# Substitutions in a minibinder modelled against the ribonuclease VapC

The site considered here, on the ribonuclease VapC from Acidobacteriota, poses a problem of mixed chemistry. Its helices and loops place hydrophobic side chains close to charged ones, so a binder must cover nonpolar surface without cutting charges off from water or from a partner. All structures and binding effects described here come from computation, and none is an experimental measurement.

Target sequence, possibly a single domain of the protein: MSESTLLDSNILIDYLRGRSEAVEFVEGLKTVPRISAVTVAELYAGVRDGREREVLDRLVASFEIVDVDEVIAVMGGLLKRQFARSHGIGIADAIIAATARVAGSKLATLNTKHFPMFPDIEAPYERA

Starting binder, a minibinder of 63 residues: QPHRFFTKEELERIFEEVKRDTAGAPTEDEGARIFDRIMEKHGVPGIQAFILYFRFLKFLDAR

Co-folded model of the target and the binder:
Amino acid sequence: MSESTLLDSNILIDYLRGRSEAVEFVEGLKTVPRISAVTVAELYAGVRDGREREVLDRLVASFEIVDVDEVIAVMGGLLKRQFARSHGIGIADAIIAATARVAGSKLATLNTKHFPMFPDIEAPYERA
Amino acid sequence: QPHRFFTKEELERIFEEVKRDTAGAPTEDEGARIFDRIMEKHGVPGIQAFILYFRFLKFLDAR
Repeated sequence: MSESTLLDSNILIDYLRGRSEAVEFVEGLKTVPRISAVTVAELYAGVRDGREREVLDRLVASFEIVDVDEVIAVMGGLLKRQFARSHGIGIADAIIAATARVAGSKLATLNTKHFPMFPDIEAPYERA
Repeated sequence: QPHRFFTKEELERIFEEVKRDTAGAPTEDEGARIFDRIMEKHGVPGIQAFILYFRFLKFLDAR
């Protein structure tokens, strides 16, 4: 049985911009995708009012959102502590990694270097 | 109706229905209401309904 996909913000931004590789990936999903509540926050931090906000609201409503509970927060903090110096990961990426692990979801991201705790991770497509 | 994941071919047929039924809509608001009614009629799950909605916005922008 395939596990759910946890989508990173960069894939969603590419999708909303109409990048063909992201459109093909999102349209090809076989199960309802998930996003972290942290990813929701990242998307809204960059959104403009008007049509962009309306489209984002509708997109976010189409996902299962995974909240940051104590288990995820603790794991995320420890992952940040472990990899911040060696790989420069931020707290948001660390919490996203913890979310994928606790929820049993496969993380989909273009920034594979930010997720050293997943050594076999591959981007679903390349930008360049 | 039970929620299910539609095939690409089924989504294309539903999108053709969207284009036909919205062709006579006098306003964007009426077009959006027709779109939502079609999604509800077929029971299109949230992400797939969004995929069709995003295509519909691009279709409207191009005509």

In the starting model, the binder's third helix supplies most of the interface, with I47, F50, I51, Y53 and F54 lying against the target. Binder F5 reaches a target loop, and binder D36, R55 and D61 form salt bridges with target R58, E27 and R51, respectively. Each candidate is built from and compared with the baseline, the best design up to that point.

## F5Y

As for F5Y, the binder is predicted to end up binding about as well as before. Binder F5 sits in a loop and rests against target K30 and T31. Tyrosine keeps these contacts and also reaches target V32. The aromatic ring common to both residues probably does the useful work, with the hydroxyl adding little. The baseline keeps F5.

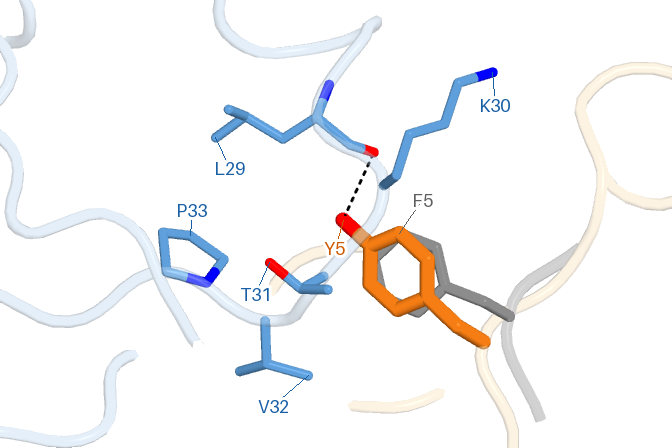
F5Y beside target L29, K30, T31, V32 and P33, with the old side chain in gray, the new one in orange and target residues in blue. Only one of the repeated predictions is pictured each time, with dashes for its possible hydrogen bonds; the description keeps to bonds found in a majority of the models.

## I51H

I51H: a much worse binder, by prediction. In the baseline, I51 of the third helix lies against target E27, whereas the histidine variant cannot be placed on the target with confidence. A flat, polar ring may be a poor replacement for a branched hydrocarbon here, even next to an acidic residue. The substitution is discarded.

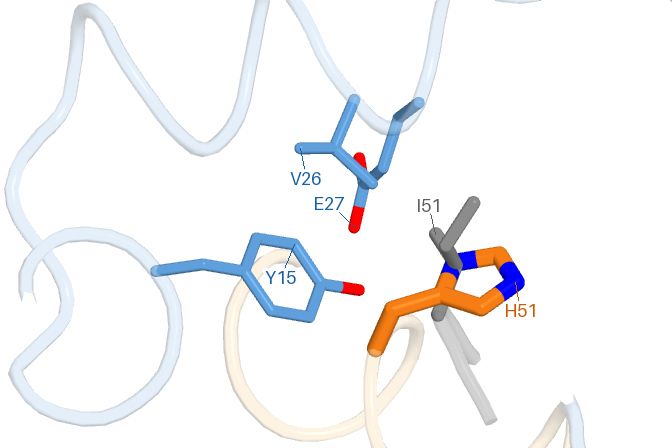
I51H with target Y15, V26 and E27.

## F5V

For the target, F5V is modelled as unfavorable. The binder's loop phenylalanine covers target K30 and T31, and with valine no reliable binding arrangement emerges. Since tyrosine is tolerated, the likely reason is that valine lacks the reach and broad face of an aromatic ring. The baseline is unchanged.

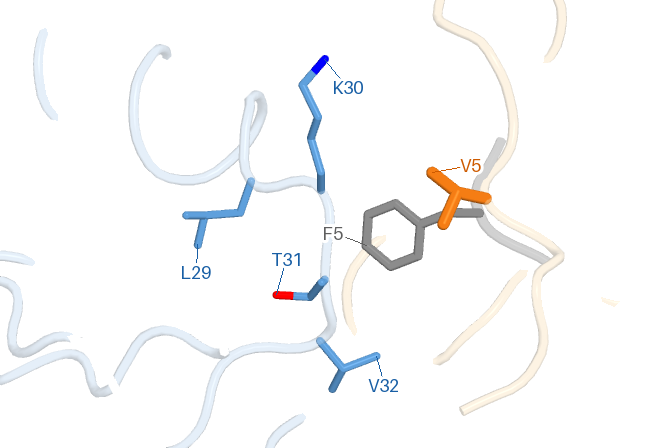
F5V next to target L29, K30, T31 and V32.

## F50E

F50E likely makes the binder far looser than the baseline in the predictions. Binder F50, in the third helix, nestles among target Y15, V55, R58 and L59. The glutamate variant has no dependable position on the target. Although target R58 offers an opposite charge, the surroundings are largely nonpolar, and removing the ring while burying a carboxylate is probably too costly. F50 stays.

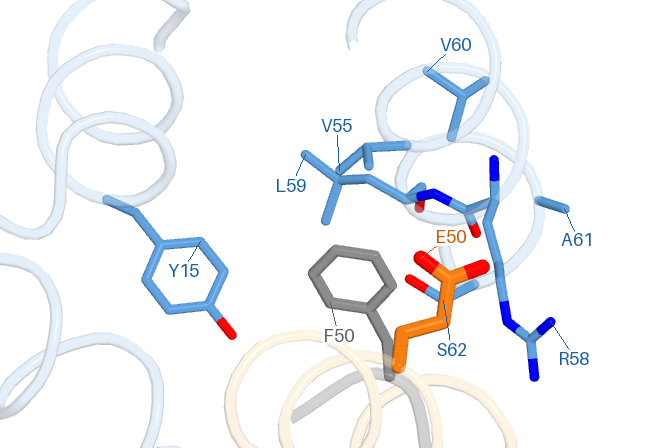
F50E laid onto the earlier design's pose, with target residues including Y15, V55, R58 and L59.

## F5L+R55L

Under F5L+R55L, predicted binding to the target is far worse. Before the change, binder F5 touches target K30 and T31, and binder R55 in the third helix pairs with target E27. Afterwards, the model of the complex is too uncertain to assign contacts. Leucine supplies neither an aromatic ring nor a positive charge, so either loss could matter, and their shares cannot be separated. Neither substitution is kept.

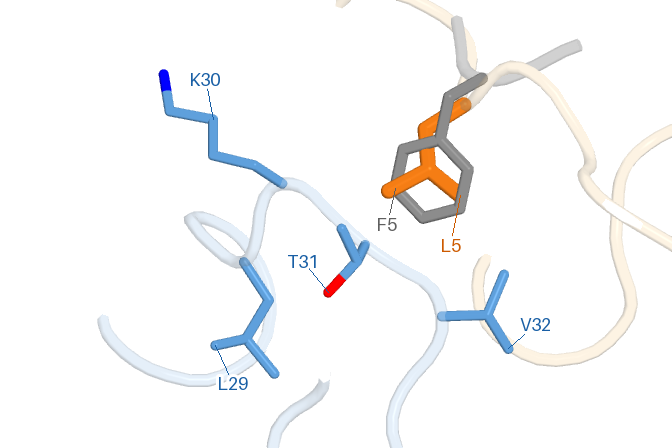
F5L near target L29, K30, T31 and V32.

## G46T

As for G46T, the binder ends up with worse computed binding. Binder G46, in the loop before the third helix, only grazes target S62. Threonine makes fuller contact with that serine, and binder F50 now reaches it too. These gains do not explain the decline. One possibility is that the loop needs a backbone conformation that is easy for glycine and strained for a β-branched residue. G46 is retained.

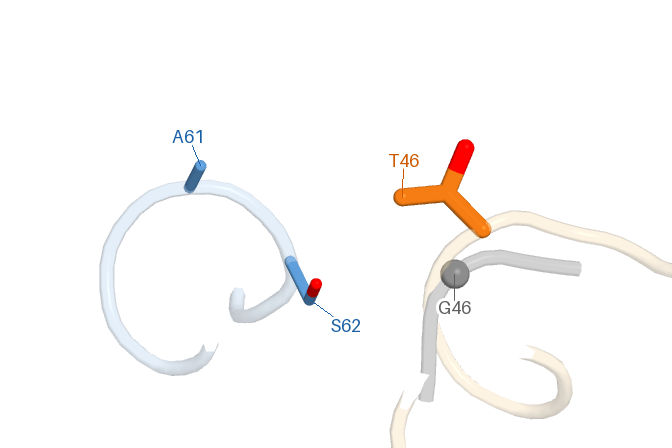
G46T alongside target A61 and S62.

## L57Y

L57Y: a worse binder in the model. Binder L57 belongs to the third helix and has only marginal contact with target V55. With tyrosine, the binder's placement becomes uncertain. The larger, stiffer side chain may crowd the edge of the interface, although so light an original contact offers little evidence. The baseline keeps L57.

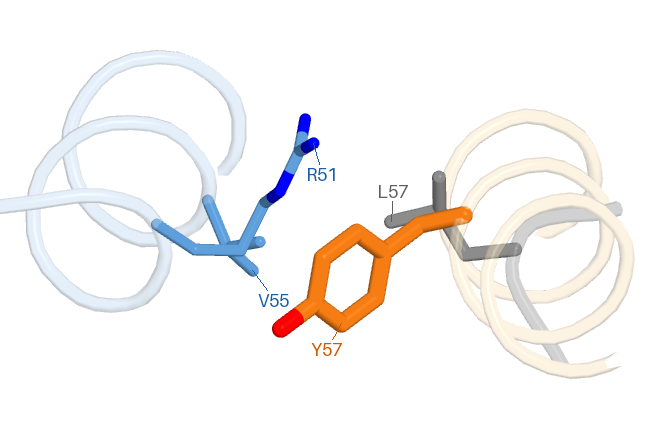
L57Y with target R51 and V55.

## I51V+Y53R

Against this target, I51V+Y53R is predicted to be strongly unfavorable. In the baseline's third helix, I51 meets target E27 and Y53 lies along target R58. The variant yields no trustworthy complex. Valine shortens one contact residue, while arginine replaces a ring with a positive charge next to a target arginine. Both are plausible liabilities, but neither is tested alone, and the pair is dropped.

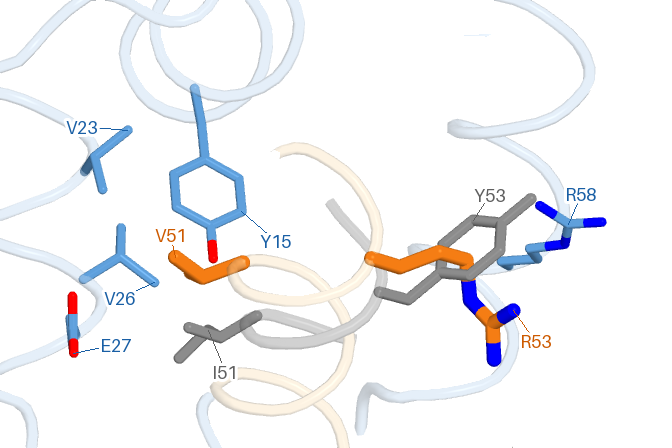
I51V+Y53R with target Y15, V23, V26, E27 and R58.

## F54S

F54S is expected to make the binder much looser than the baseline. Binder F54 lies one helical turn from F50 and fits against target Y15, L16 and V55. With serine, the model finds no convincing way to dock the binder. A small polar residue presumably leaves this hydrophobic patch uncovered. F54 remains in place.

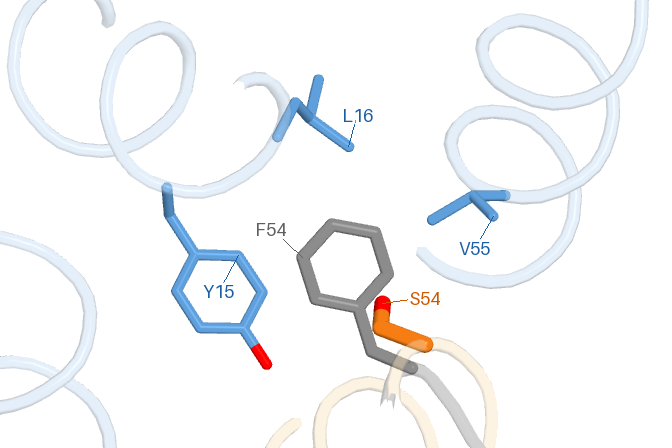
F54S facing target Y15, L16 and V55.

## I51M+K58G

Under I51M+K58G, modelled binding to the target is much worse. Both positions lie in the binder's third helix, where I51 contacts target E27 and K58 just brushes target G18. The variant's contacts cannot be established reliably. Methionine is more flexible than isoleucine, and glycine tends to destabilize helices, so the cause could lie in the interface, the fold or both. The baseline stands.

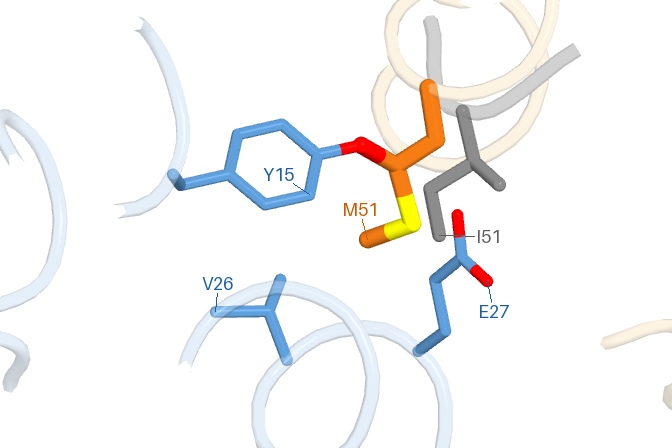
I51M near target Y15, V26 and E27.

## I47S

As for I47S, the binder is predicted to end up binding better. Binder I47, at the start of the third helix, rests on target P33 and F63. Serine preserves both contacts, and its backbone forms a hydrogen bond with the backbone of target S62. Binder F50 also gains contact with target L16 and F63. The helix appears to seat more snugly, although the new hydrogen bond does not involve the serine hydroxyl. I47S enters the baseline.

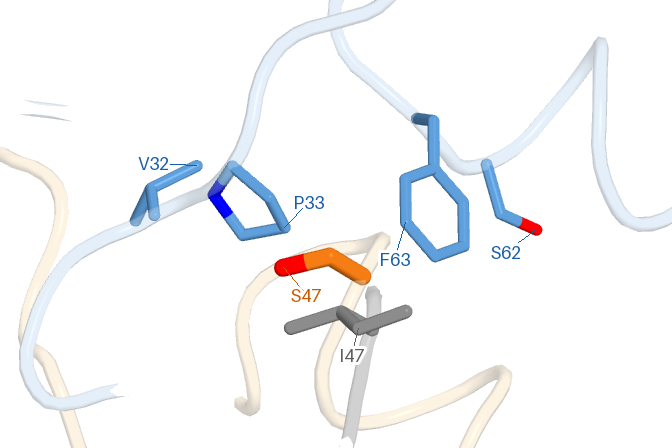
I47S with target V32, P33, S62 and F63.

## A32V

A32V: a better binder, according to the computation. Binder A32, in the second helix, has no persistent contact with the target, while valine just reaches target R58. The added nonpolar bulk may help enclose that arginine or fill space within the binder, but so faint a contact is only a partial explanation. A32V is carried forward with I47S.

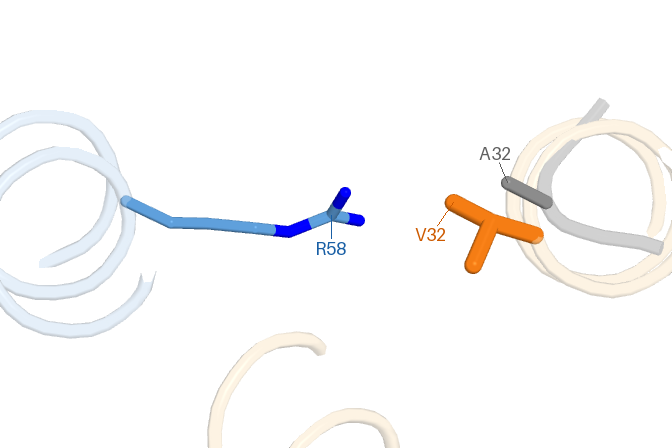
The binder's A32V substitution beside target R58.

## F35H+P45K

With respect to the target, F35H+P45K is computed to be favorable. Binder position 35, in the second helix, skims target R58 as either phenylalanine or histidine. Loop position 45 makes no lasting target contact as either proline or lysine. Elsewhere, the salt bridge from binder D61 to target R51, seen in the starting design but not in the current baseline, returns. The benefit may therefore be indirect, and it cannot be assigned to either substitution alone. Both join the baseline.

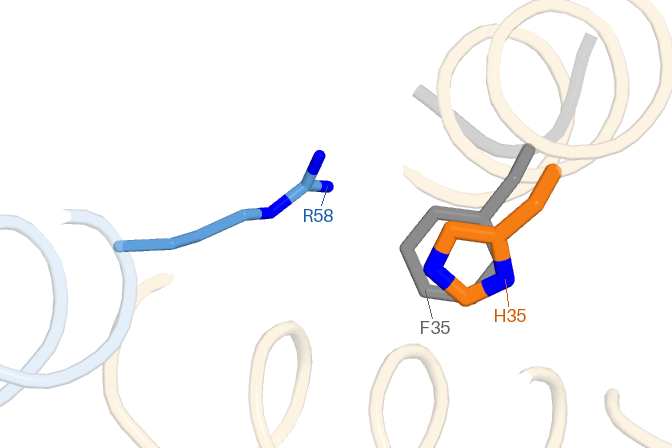
F35H next to target R58.

## A49S

A49S likely leaves the binder far looser than the baseline, as modelled. Binder A49, in the third helix, has no consistent contact with the target, yet the serine variant lacks a well-defined bound position. Interface contacts do not account for this. Serine favors helices less than alanine and may disturb the binder's own packing next to F50. A49 is kept.

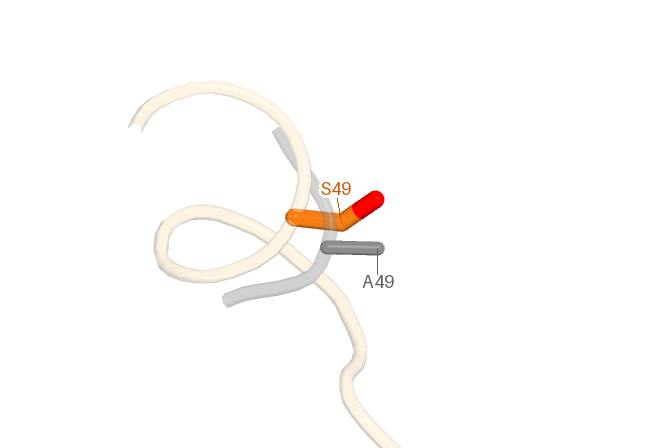
A49S, with no target residue close enough to be drawn.

## H3Y

Under H3Y, binding to the target is predicted to be far worse. Binder H3 lies in the same loop as F5 and does not steadily touch the target. With tyrosine, the complex can no longer be modelled with confidence. No lost contact at this position explains the result, though a larger ring might displace the loop. The baseline retains H3.

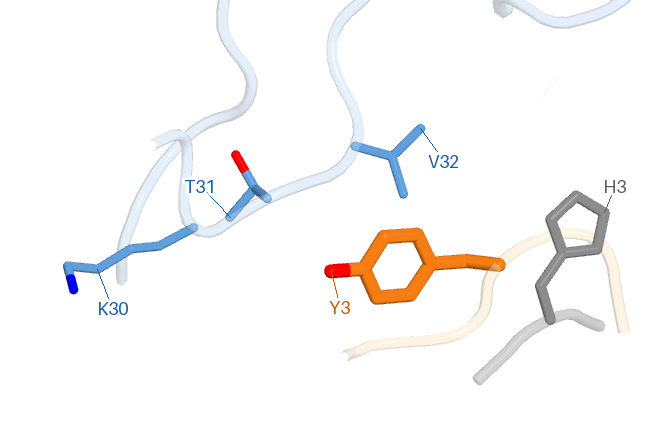
H3Y laid onto the earlier design's pose, near target K30, T31 and V32.

## S47H

As for S47H, the binder ends up with about the same predicted binding. Like serine at this end of the third helix, histidine contacts target P33 and F63. It adds target V32 but lacks the backbone hydrogen bond to target S62. Meanwhile, binder L57 gains contact with target R51, and binder I51 loses contact with target V26. These changes may roughly cancel, suggesting that neither small size nor that hydrogen bond is essential. S47 stays.

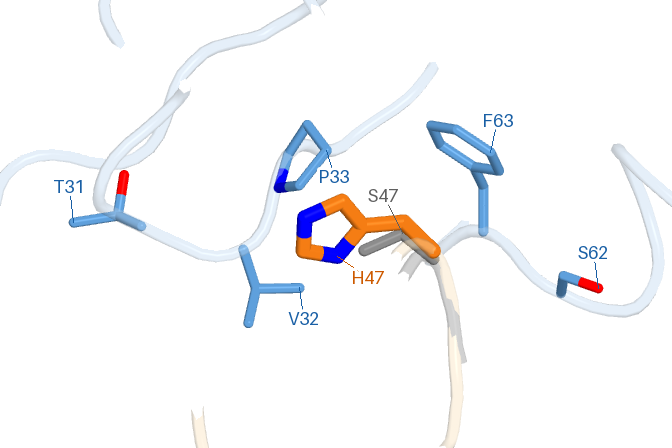
S47H with target T31, V32, P33, S62 and F63.

## S47A

S47A: a far worse binder in the prediction. Removing the hydroxyl from binder S47 gives a variant with no credible placement, so the contacts with target P33, S62 and F63 cannot be confirmed. Small size alone therefore does not explain the advantage of serine over isoleucine. Serine and histidine may benefit from polar groups at the start of the helix, while isoleucine may partly compensate through bulk, and alanine offers neither. The baseline is unchanged.

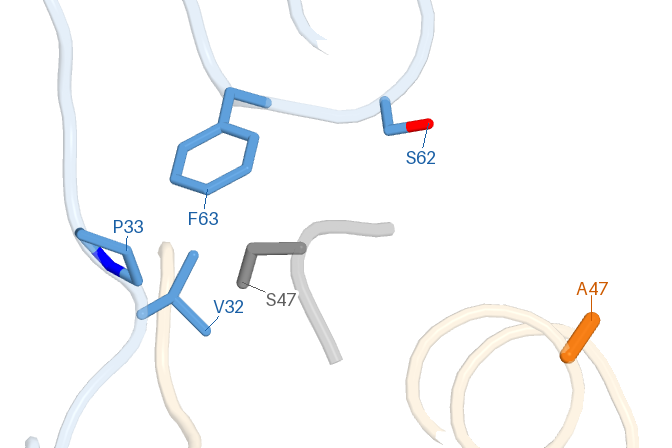
S47A laid onto the earlier design's pose, with target V32, P33, S62 and F63.

## The resulting design

The best design overall carries A32V+F35H+P45K+I47S. It is predicted to bind far better than the starting binder, and its interface is modelled with confidence.

Final sequence: QPHRFFTKEELERIFEEVKRDTAGAPTEDEGVRIHDRIMEKHGVKGSQAFILYFRFLKFLDAR

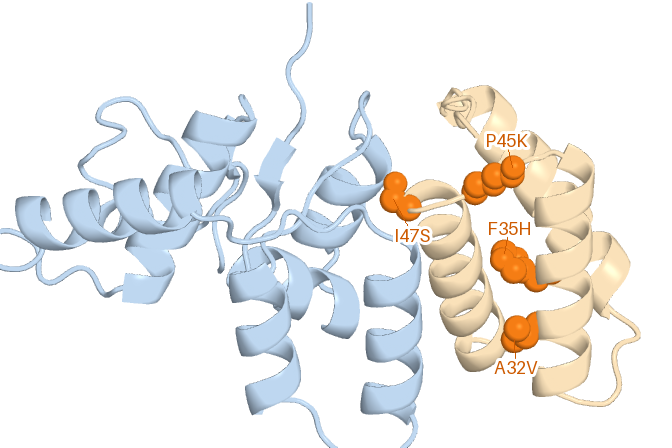
The whole final complex, with the target in pale blue, the binder in pale orange and side chains that differ from the start as orange spheres.

## What the target wants from a binder

The predictions favor a helix with large hydrophobic side chains at binder positions 50 and 54. F50 contacts target Y15, L16, V55, R58, L59, S62 and F63, while F54 covers target Y15, L16 and V55. Beside them, binder I51 meets target V26 and E27, and binder Y53 lies along target R58. An aromatic residue is favored at binder position 5, where phenylalanine spans target L29 to V32. At binder position 47, serine and histidine fare best.

Complementary charges surround this core: binder E28 and D61 pair with target R51, binder D36 with target R58, and binder R55 with target E27, although no candidate tests one of these bridges alone. At the binder's periphery, the predictions favor V32 and the combination of H35 and K45.

They disfavor glutamate at binder position 50, serine at 54, histidine at 51, valine at 5 and alanine at 47. Binder H3, G46, A49 and L57 are also best preserved, since the replacement tried at each lowers predicted binding even though the original residue has little or no contact with the target.